User: The target is a bacterial RNA polymerase sigma factor 70 region 4 type 2 domain-containing protein.

Target sequence: MSAVIASEAARARMMMEQLPEKQRLAIAFRIDEGMSFREVGEMIGSSESAARVNYFHGIRRLRDLME

Starting nanobody sequence: QVQLQESGGGLVQAGGSLRLSCAASERIPPDYLVGWFRQAPGREREFLAQILWIAGLAYYAESVKDRTTISRDNAKNTVYLEMNNLNADDTGIYFCAAKDSALGDGLSNWAYWGQGTQVTVSS

The two are predicted to dock like this:
Amino acid sequence: MSAVIASEAARARMMMEQLPEKQRLAIAFRIDEGMSFREVGEMIGSSESAARVNYFHGIRRLRDLME
Amino acid sequence: QVQLQESGGGLVQAGGSLRLSCAASERIPPDYLVGWFRQAPGREREFLAQILWIAGLAYYAESVKDRTTISRDNAKNTVYLEMNNLNADDTGIYFCAAKDSALGDGLSNWAYWGQGTQVTVSS
């Protein structure tokens, strides 16, 4: 058996590359770095509410890709 | 209504390990976080780790990151917490909780909580 079997986390990160940049970054900062939505907004140059919206859309698209 | 139930607590020797389970009564929505918290006597509830259900992506509190693992078994609808190298400061009630991952970080945003399981670390 080759070492091609990837963890679900590794597969999720590959799928995240298919997302629009701000959605991908919102997920990464929120989930991998534990940032608040206000902090995510600061990192991606948006408001807190826009960061939450990007996160929401990113997560829904990620869910669809992972199906 | 998701109901969460922790198990696996008890008396553990210092230097030892624990493995806790958190079983959910229903399928956890894919975009939810399931997290572990603990509460030592006289202290506020402390975040330990969380996992995004859909992808198994984990995040850990810095204070326990080096010795803690959160994982989940989708088929069993269960989340696990493993913590190594325990010491007396790890004594407390351990809770699992779940929330919509799009909500903010406040403790009140965690909509579902287990009843907790006691972990006591002996010297």
């Amino acid at each position: 058996m080759s070492a091609v079997i990837a963890s679900e986390a590794a597969r999720a990160r590959m799928m995240m590359e298919q997302l629009p940049e701000k959605q991908r970054l919102a997920i990464a900062f929120r989930i991998d770095e534990g940032m608040s939505f206000r902090e995510v907004g600061e990192m991606i140059g948006s408001s807190e509410s826009a960061a939450r919206v990007n996160y929401f859309h990113g997560i829904r698209r990620l869910r669809d890709l992972m199906e | 209504q998701v109901q969460l139930q922790e198990s696996g607590g008890g008396l553990v020797q210092a230097g030892g390990s624990l493995r806790l389970s958190c079983a959910a009564s229903e399928r956890i929505p894919p975009d939810y976080l399931v997290g572990w918290f603990r509460q030592a006597p006289g202290r506020e509830r402390e975040f330990l780790a969380q996992i995004l259900w859909i992808a198994g992506l984990a995040y850990y509190a810095e204070s326990v990151k080096d010795r803690t693992t959160i994982s989940r078994d989708n088929a069993k609808n269960t989340v696990y917490l493993e913590m190594n190298n325990l010491n007396a400061d790890d004594t407390g009630i351990y809770f699992c909780a779940a929330k919509d991952s799009a909500l903010g970080d406040g403790l009140s945003n965690w909509a579902y909580w287990g009843q907790g399981t006691q972990v006591t670390v002996s010297s």

Model: All structures and binding effects discussed here are model predictions, not experimental findings.

User: Numbering sequentially along each chain, what does Pro30→Tyr in the nanobody's CDR1 do?

Model: It is expected to help. Proline rests only against the target's Arg63, whereas tyrosine lies against Ile59, Arg60 and Arg63 on that helix and hydrogen-bonds to Arg63. The ring's reach and its polar hydroxyl probably outweigh the loss of a contact between binder Ile54 and target Met66. This mutant becomes the parent sequence.

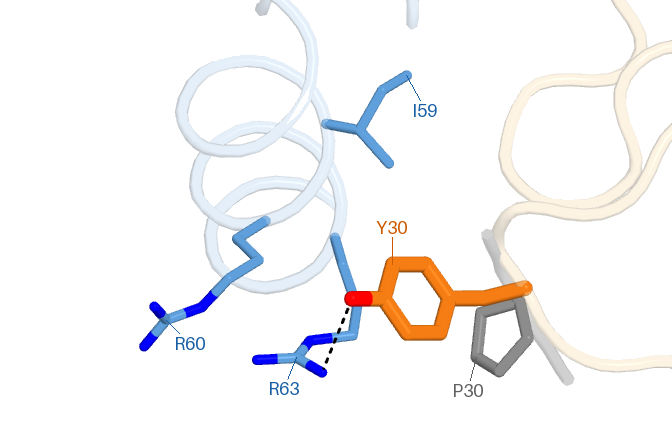
Pro30→Tyr is shown with the old side chain in gray, the new one in orange, and target Ile59, Arg60 and Arg63 in blue. Dashes in these pictures mark polar contacts in a single prediction; the description keeps to bonds found in a majority of the models.

User: What about Asp31→Phe, next door in CDR1?

Model: Computed binding goes down sharply. The aspartate only grazes target Ile59, and the model cannot place the mutant on the target with confidence. So faint an original contact does not explain the loss. Asp31 stays.

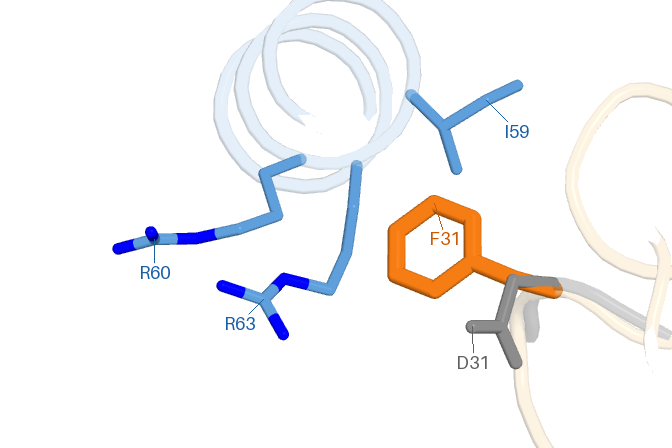
Asp31→Phe is laid onto the earlier design's pose, beside target Ile59, Arg60 and Arg63.

User: How does Leu57→Ala in CDR2 fare?

Model: It is predicted to be very damaging. Leucine nestles against target Ala9, Arg13 and Ile31, while alanine only brushes Arg13, Ile31 and Asp32. Elsewhere, binder Asp73 picks up target Ile5, and binder Tyr30 loses target Arg60. A methyl group seems too small to cover the surface that leucine buries, and Leu57 is retained.

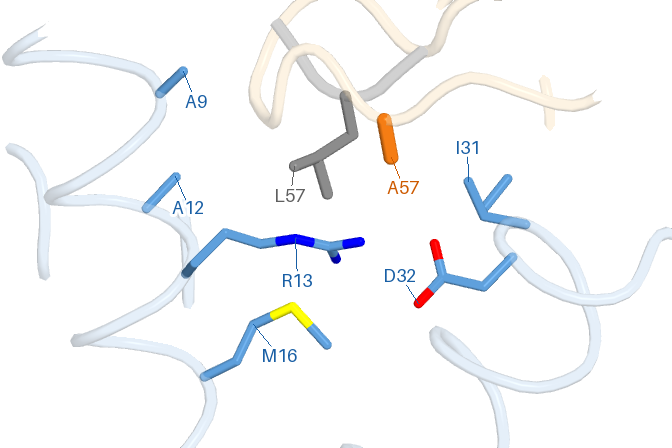
Leu57→Ala appears among target Ala9, Ala12, Arg13, Met16, Ile31 and Asp32.

User: And Ala102→Val in CDR3?

Model: This mutant is more likely to bind, by the model. Valine keeps alanine's backbone hydrogen bond to target Arg52 and its contact with Tyr55, and also reaches the target's Phe56. The branched side chain plausibly buries more of this aromatic patch without disturbing the backbone. Val102 joins Tyr30 in the parent sequence.

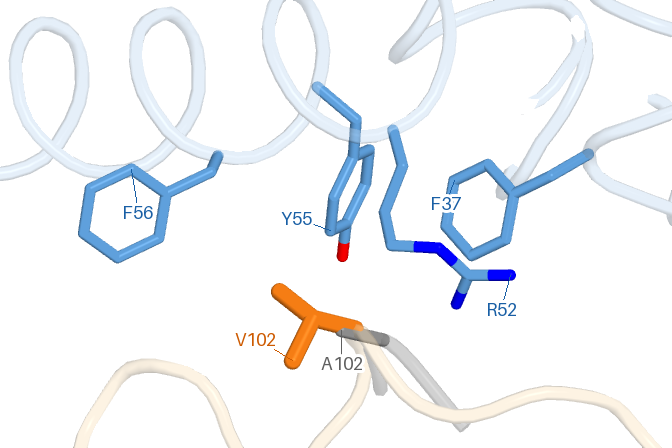
Ala102→Val is drawn with target Phe37, Arg52, Tyr55 and Phe56.

User: Back in CDR1, what happens with Tyr30→Val?

Model: It is expected to hurt badly. Valine still touches target Arg63, but gives up the hydrogen bond to it and the contacts with Ile59 and Arg60. Binder Val102 also trades its packing against target Tyr55 for Arg52. Valine appears too short to span this stretch of helix, and the shift in CDR3 may add to the cost. Tyr30 remains.

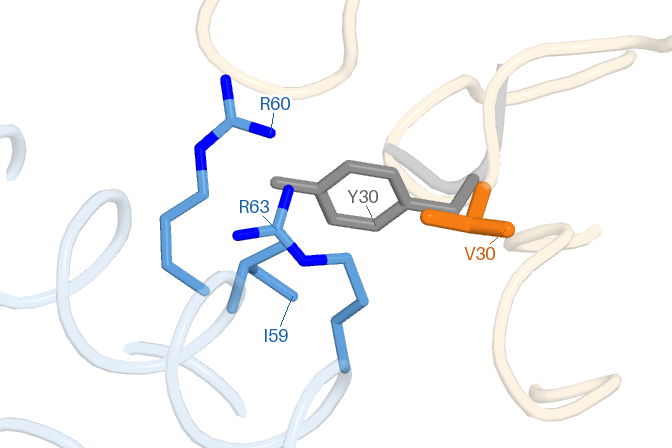
Tyr30→Val is seen next to target Ile59, Arg60 and Arg63.

User: What does the model make of Leu33→Phe, also in CDR1?

Model: Computed binding goes up. Leucine hardly reaches target Ile31, whereas phenylalanine settles against it, and binder Ser101 gains a backbone hydrogen bond to target Arg30. The larger hydrophobic side chain probably closes a gap and may help seat CDR3. The parent sequence now carries Tyr30, Phe33 and Val102.

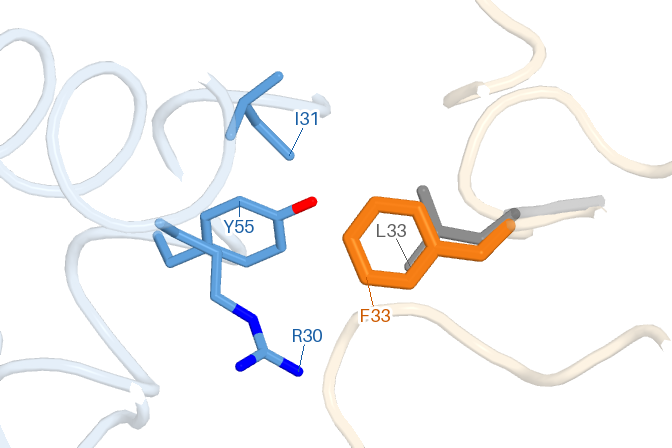
Leu33→Phe is shown with target Arg30, Ile31 and Tyr55.

User: In that background, what is the effect of the reversion Tyr30→Pro?

Model: The mutant is less likely to bind, by the model. In this parent sequence, tyrosine contacts target Ile59 and Arg63 and hydrogen-bonds to the latter. Proline retains only the packing against Arg63. This agrees with the earlier comparison of the two residues, and tyrosine is kept.

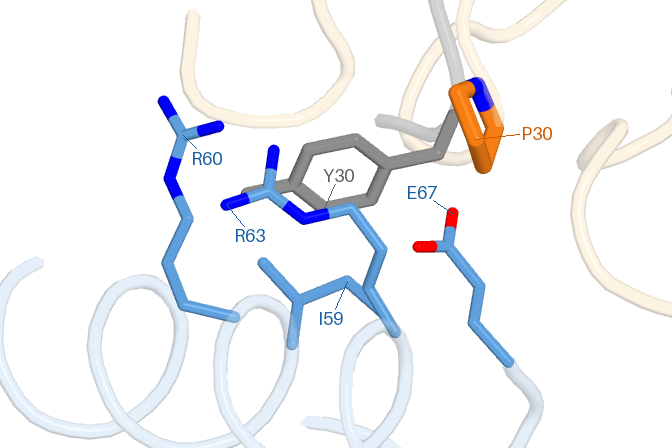
Tyr30→Pro appears beside target Ile59, Arg60, Arg63 and Glu67.

User: How about Tyr59→Ala in CDR2?

Model: Computed binding falls steeply. The tyrosine lies across target Asp32, Glu33 and Gly34, where a helix gives way to a loop. Alanine leaves that surface and merely skims target Ile31, while a contact that the parent sequence makes between binder Ala55 and target Glu8 also disappears. A broad, flat side chain seems to be needed to cover the helix end, so Tyr59 stays.

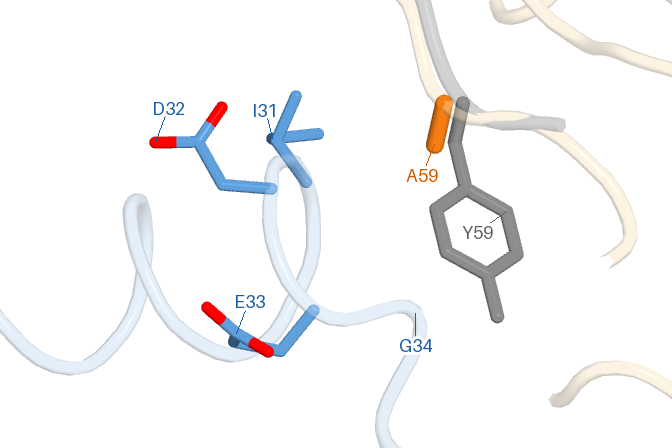
Tyr59→Ala is drawn with target Ile31, Asp32, Glu33 and Gly34.

User: What does Tyr30→Glu do in CDR1?

Model: It is predicted to be damaging. Glutamate leans on target Arg63 but loses tyrosine's hydrogen bond and its contact with target Ile59. An acid might look like a natural partner for an arginine-rich helix, yet no salt bridge appears. The ring's coverage seems to matter more here than opposite charge, and the parent sequence is unchanged.

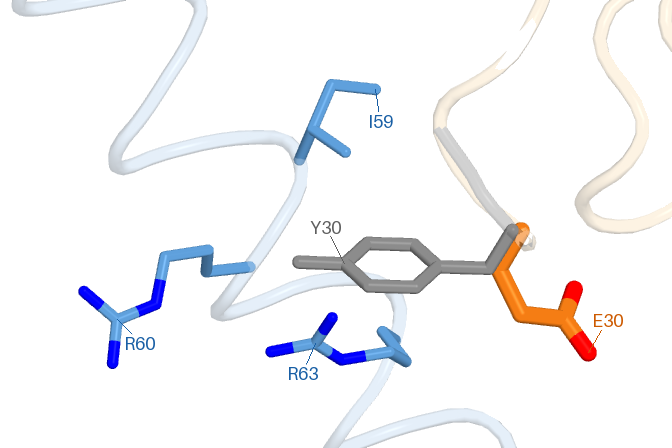
Tyr30→Glu is shown near target Ile59, Arg60 and Arg63.

User: And the CDR2 substitution Ala58→Asp?

Model: It is predicted to be tolerated, with essentially no change in binding. Alanine and aspartate alike make only glancing contact with target Ile31. Although it lies between the binder's Leu57 and Tyr59, this side chain probably points away from the interface, where a charge costs little. With no gain, Ala58 is kept.

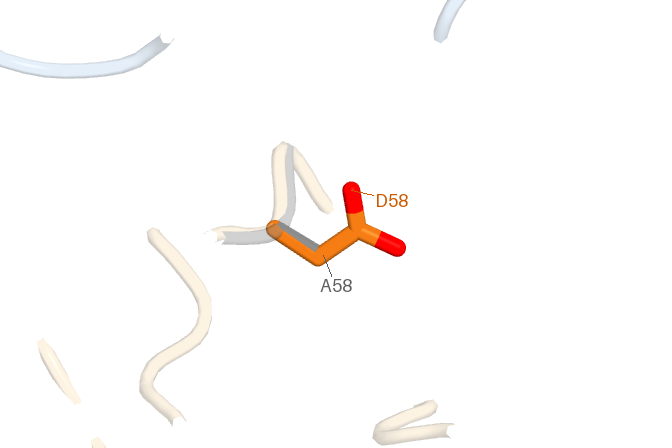
Ala58→Asp is shown with no target residue close enough to be drawn.

User: What happens with Leu57→Lys in the same loop?

Model: By the model, this mutant is far less likely to bind. Leucine sits against target Ala9 and Ile31 in the current parent sequence, and with lysine no reliable bound arrangement emerges. There are no new contacts to inspect, but a charged group would plausibly be costly to bury between those nonpolar residues. Leu57 remains.

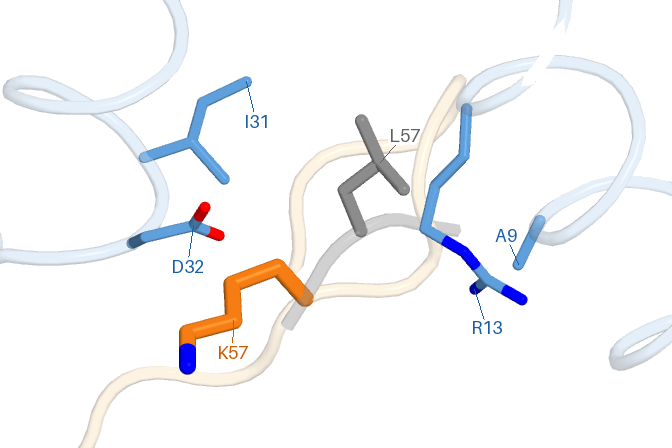
Leu57→Lys appears with target Ala9, Arg13, Ile31 and Asp32.

User: How does Asp105→Gly in CDR3 turn out?

Model: It is expected to hurt a great deal. Aspartate forms a salt bridge with target Arg30, whereas glycine makes no lasting contact with the target, and binder Ala55 loses target Glu8. The negative charge may be especially useful because the binder's positive Lys99 lies close to that same arginine. Glycine could also loosen the loop. The parent sequence keeps Asp105.

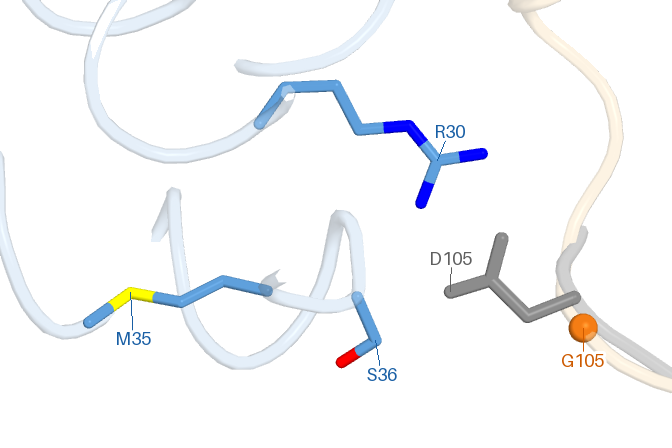
Asp105→Gly is drawn beside target Arg30, Met35 and Ser36.

User: What is predicted for Tyr59→Phe in CDR2?

Model: Computed binding stays about level. Phenylalanine still covers target Glu33 and Gly34, though it no longer rests on Asp32. Set beside the alanine mutant, this suggests that the ring does most of the work and the hydroxyl is dispensable. The substitution brings no advantage and is not carried forward.

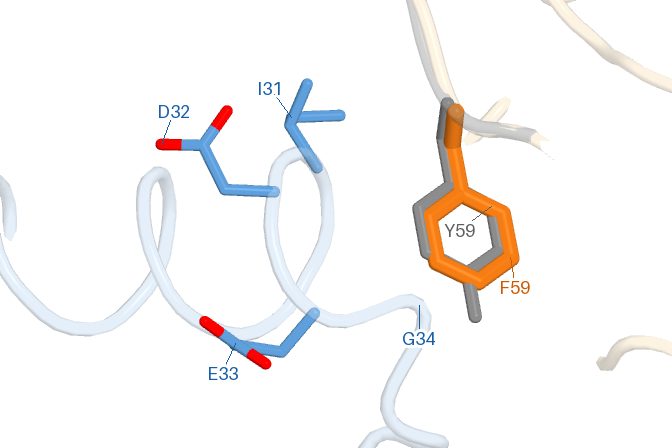
Tyr59→Phe is shown against target Ile31, Asp32, Glu33 and Gly34.

User: What about Val102→Phe in CDR3?

Model: Computed binding goes down. Phenylalanine preserves the backbone hydrogen bond to target Arg52 and the contact with Phe56, but presses against Arg52 in place of Tyr55. In CDR2, binder Ile54 and Ala55 lose target Leu62 and Glu8, respectively. Since valine outperforms both alanine and phenylalanine, the site seems to suit an intermediate size, with a ring perhaps nudging the whole binder. Val102 stays.

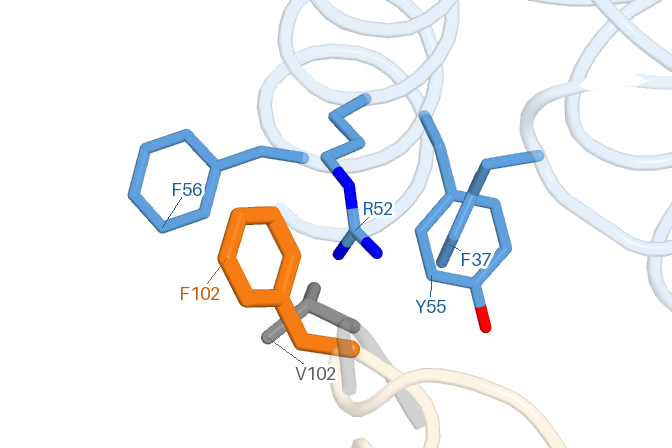
Val102→Phe appears among target Phe37, Arg52, Tyr55 and Phe56.

User: And Ser101→Thr, just before it in CDR3?

Model: This substitution is predicted to be highly damaging. Like serine, threonine makes a backbone hydrogen bond to target Arg30, and both touches and hydrogen-bonds to target Tyr55, so the local contacts do not explain the result. Farther away, binder Ile54 loses target Leu62 and binder Ala55 loses target Glu8. The extra methyl may alter how the nanobody sits, but that is uncertain. Ser101 is retained.

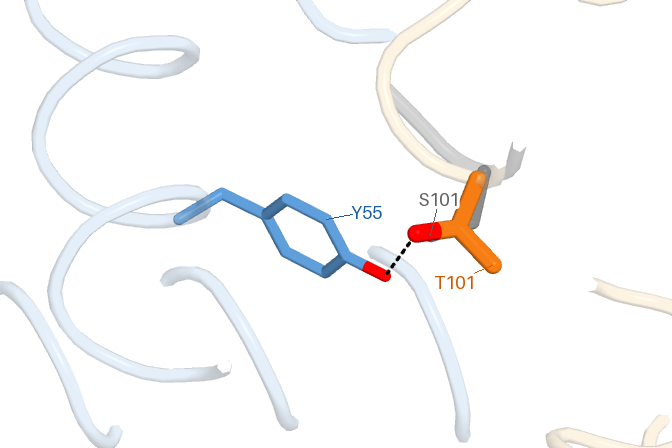
Ser101→Thr is drawn next to target Tyr55.

User: How does Leu52→Phe in CDR2 compare with the parent sequence?

Model: It is much less likely to bind, by the model. Leucine contacts target Ile31, and phenylalanine reaches both Ile31 and Ile59 of the target. However, the nearby binder residues Ile54 and Ala55 come away from target Leu62 and Glu8. The bulkier ring may prop the loop off the surface, so an added local contact need not improve the overall fit. Leu52 is kept.

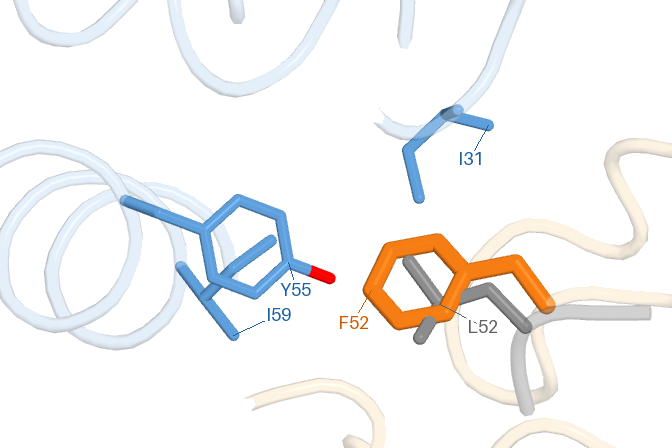
Leu52→Phe is shown with target Ile31, Tyr55 and Ile59.

User: What does Leu57→Arg do in CDR2?

Model: It is expected to hurt severely. Where leucine fits against target Ala9 and Ile31, arginine leaves the model without a trustworthy placement for the nanobody. Together with the alanine and lysine mutants, this suggests that the position needs both enough bulk and a nonpolar character. Leu57 stays.

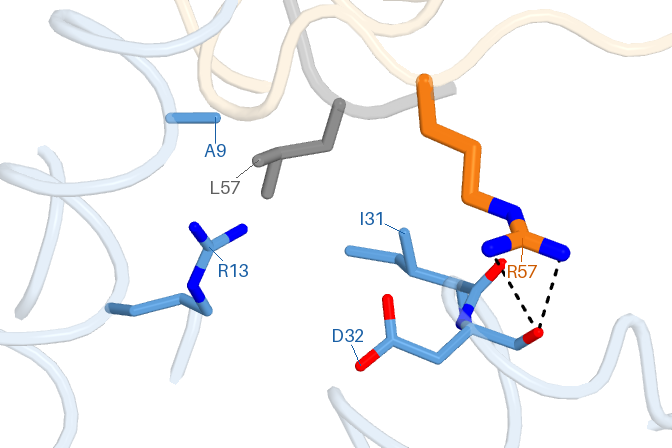
Leu57→Arg appears beside target Ala9, Arg13, Ile31 and Asp32.

User: Which design comes out best overall?

Model: The one combining Pro30→Tyr, Leu33→Phe and Ala102→Val. By the model, it is far more likely to bind than the starting nanobody, and its interface is predicted with confidence.

Final sequence: QVQLQESGGGLVQAGGSLRLSCAASERIPYDYFVGWFRQAPGREREFLAQILWIAGLAYYAESVKDRTTISRDNAKNTVYLEMNNLNADDTGIYFCAAKDSVLGDGLSNWAYWGQGTQVTVSS

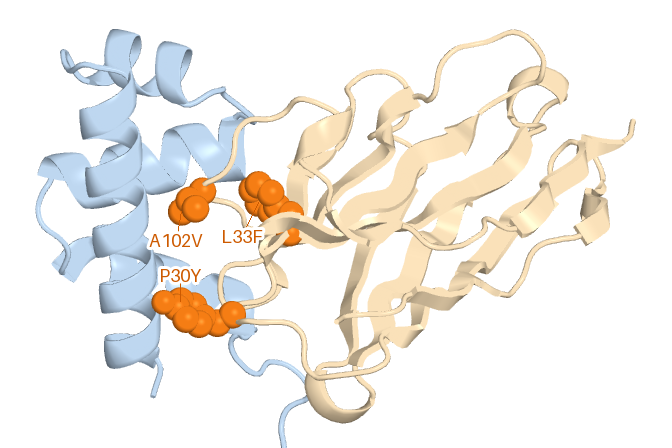
The whole final complex is shown with the target in pale blue, the binder in pale orange, and the side chains that differ from the start as orange spheres.

User: What does this target want from a binder?

Model: The predictions favor a closely fitted hydrophobic cluster around target Ile31, made of the binder's Phe33, Leu52 and Leu57. They also favor aromatic rings at binder positions 30 and 59. Tyrosine at 30 spans target Ile59 and Arg63 and adds a hydrogen bond, while either tyrosine or phenylalanine at 59 covers target Glu33 and Gly34.

In CDR3, they favor a small polar serine at 101 against target Tyr55, a medium-sized valine at 102 against target Tyr55 and Phe56, and an aspartate at 105 paired with target Arg30. That arginine also makes backbone hydrogen bonds with binder Ser101 and Leu103. A salt bridge from the binder's framework Arg72 to target Glu8 appears in both the starting and final designs, though no mutant tests it.

The predictions argue against shrinking binder positions 30, 57 or 59, placing a positive charge at 57 or glutamate at 30, and replacing the acid at 105 with glycine. Added bulk is favored only where it appears to fit: phenylalanine is expected to help at 33 but hurt at 31, 52 and 102, and even threonine is best avoided at 101.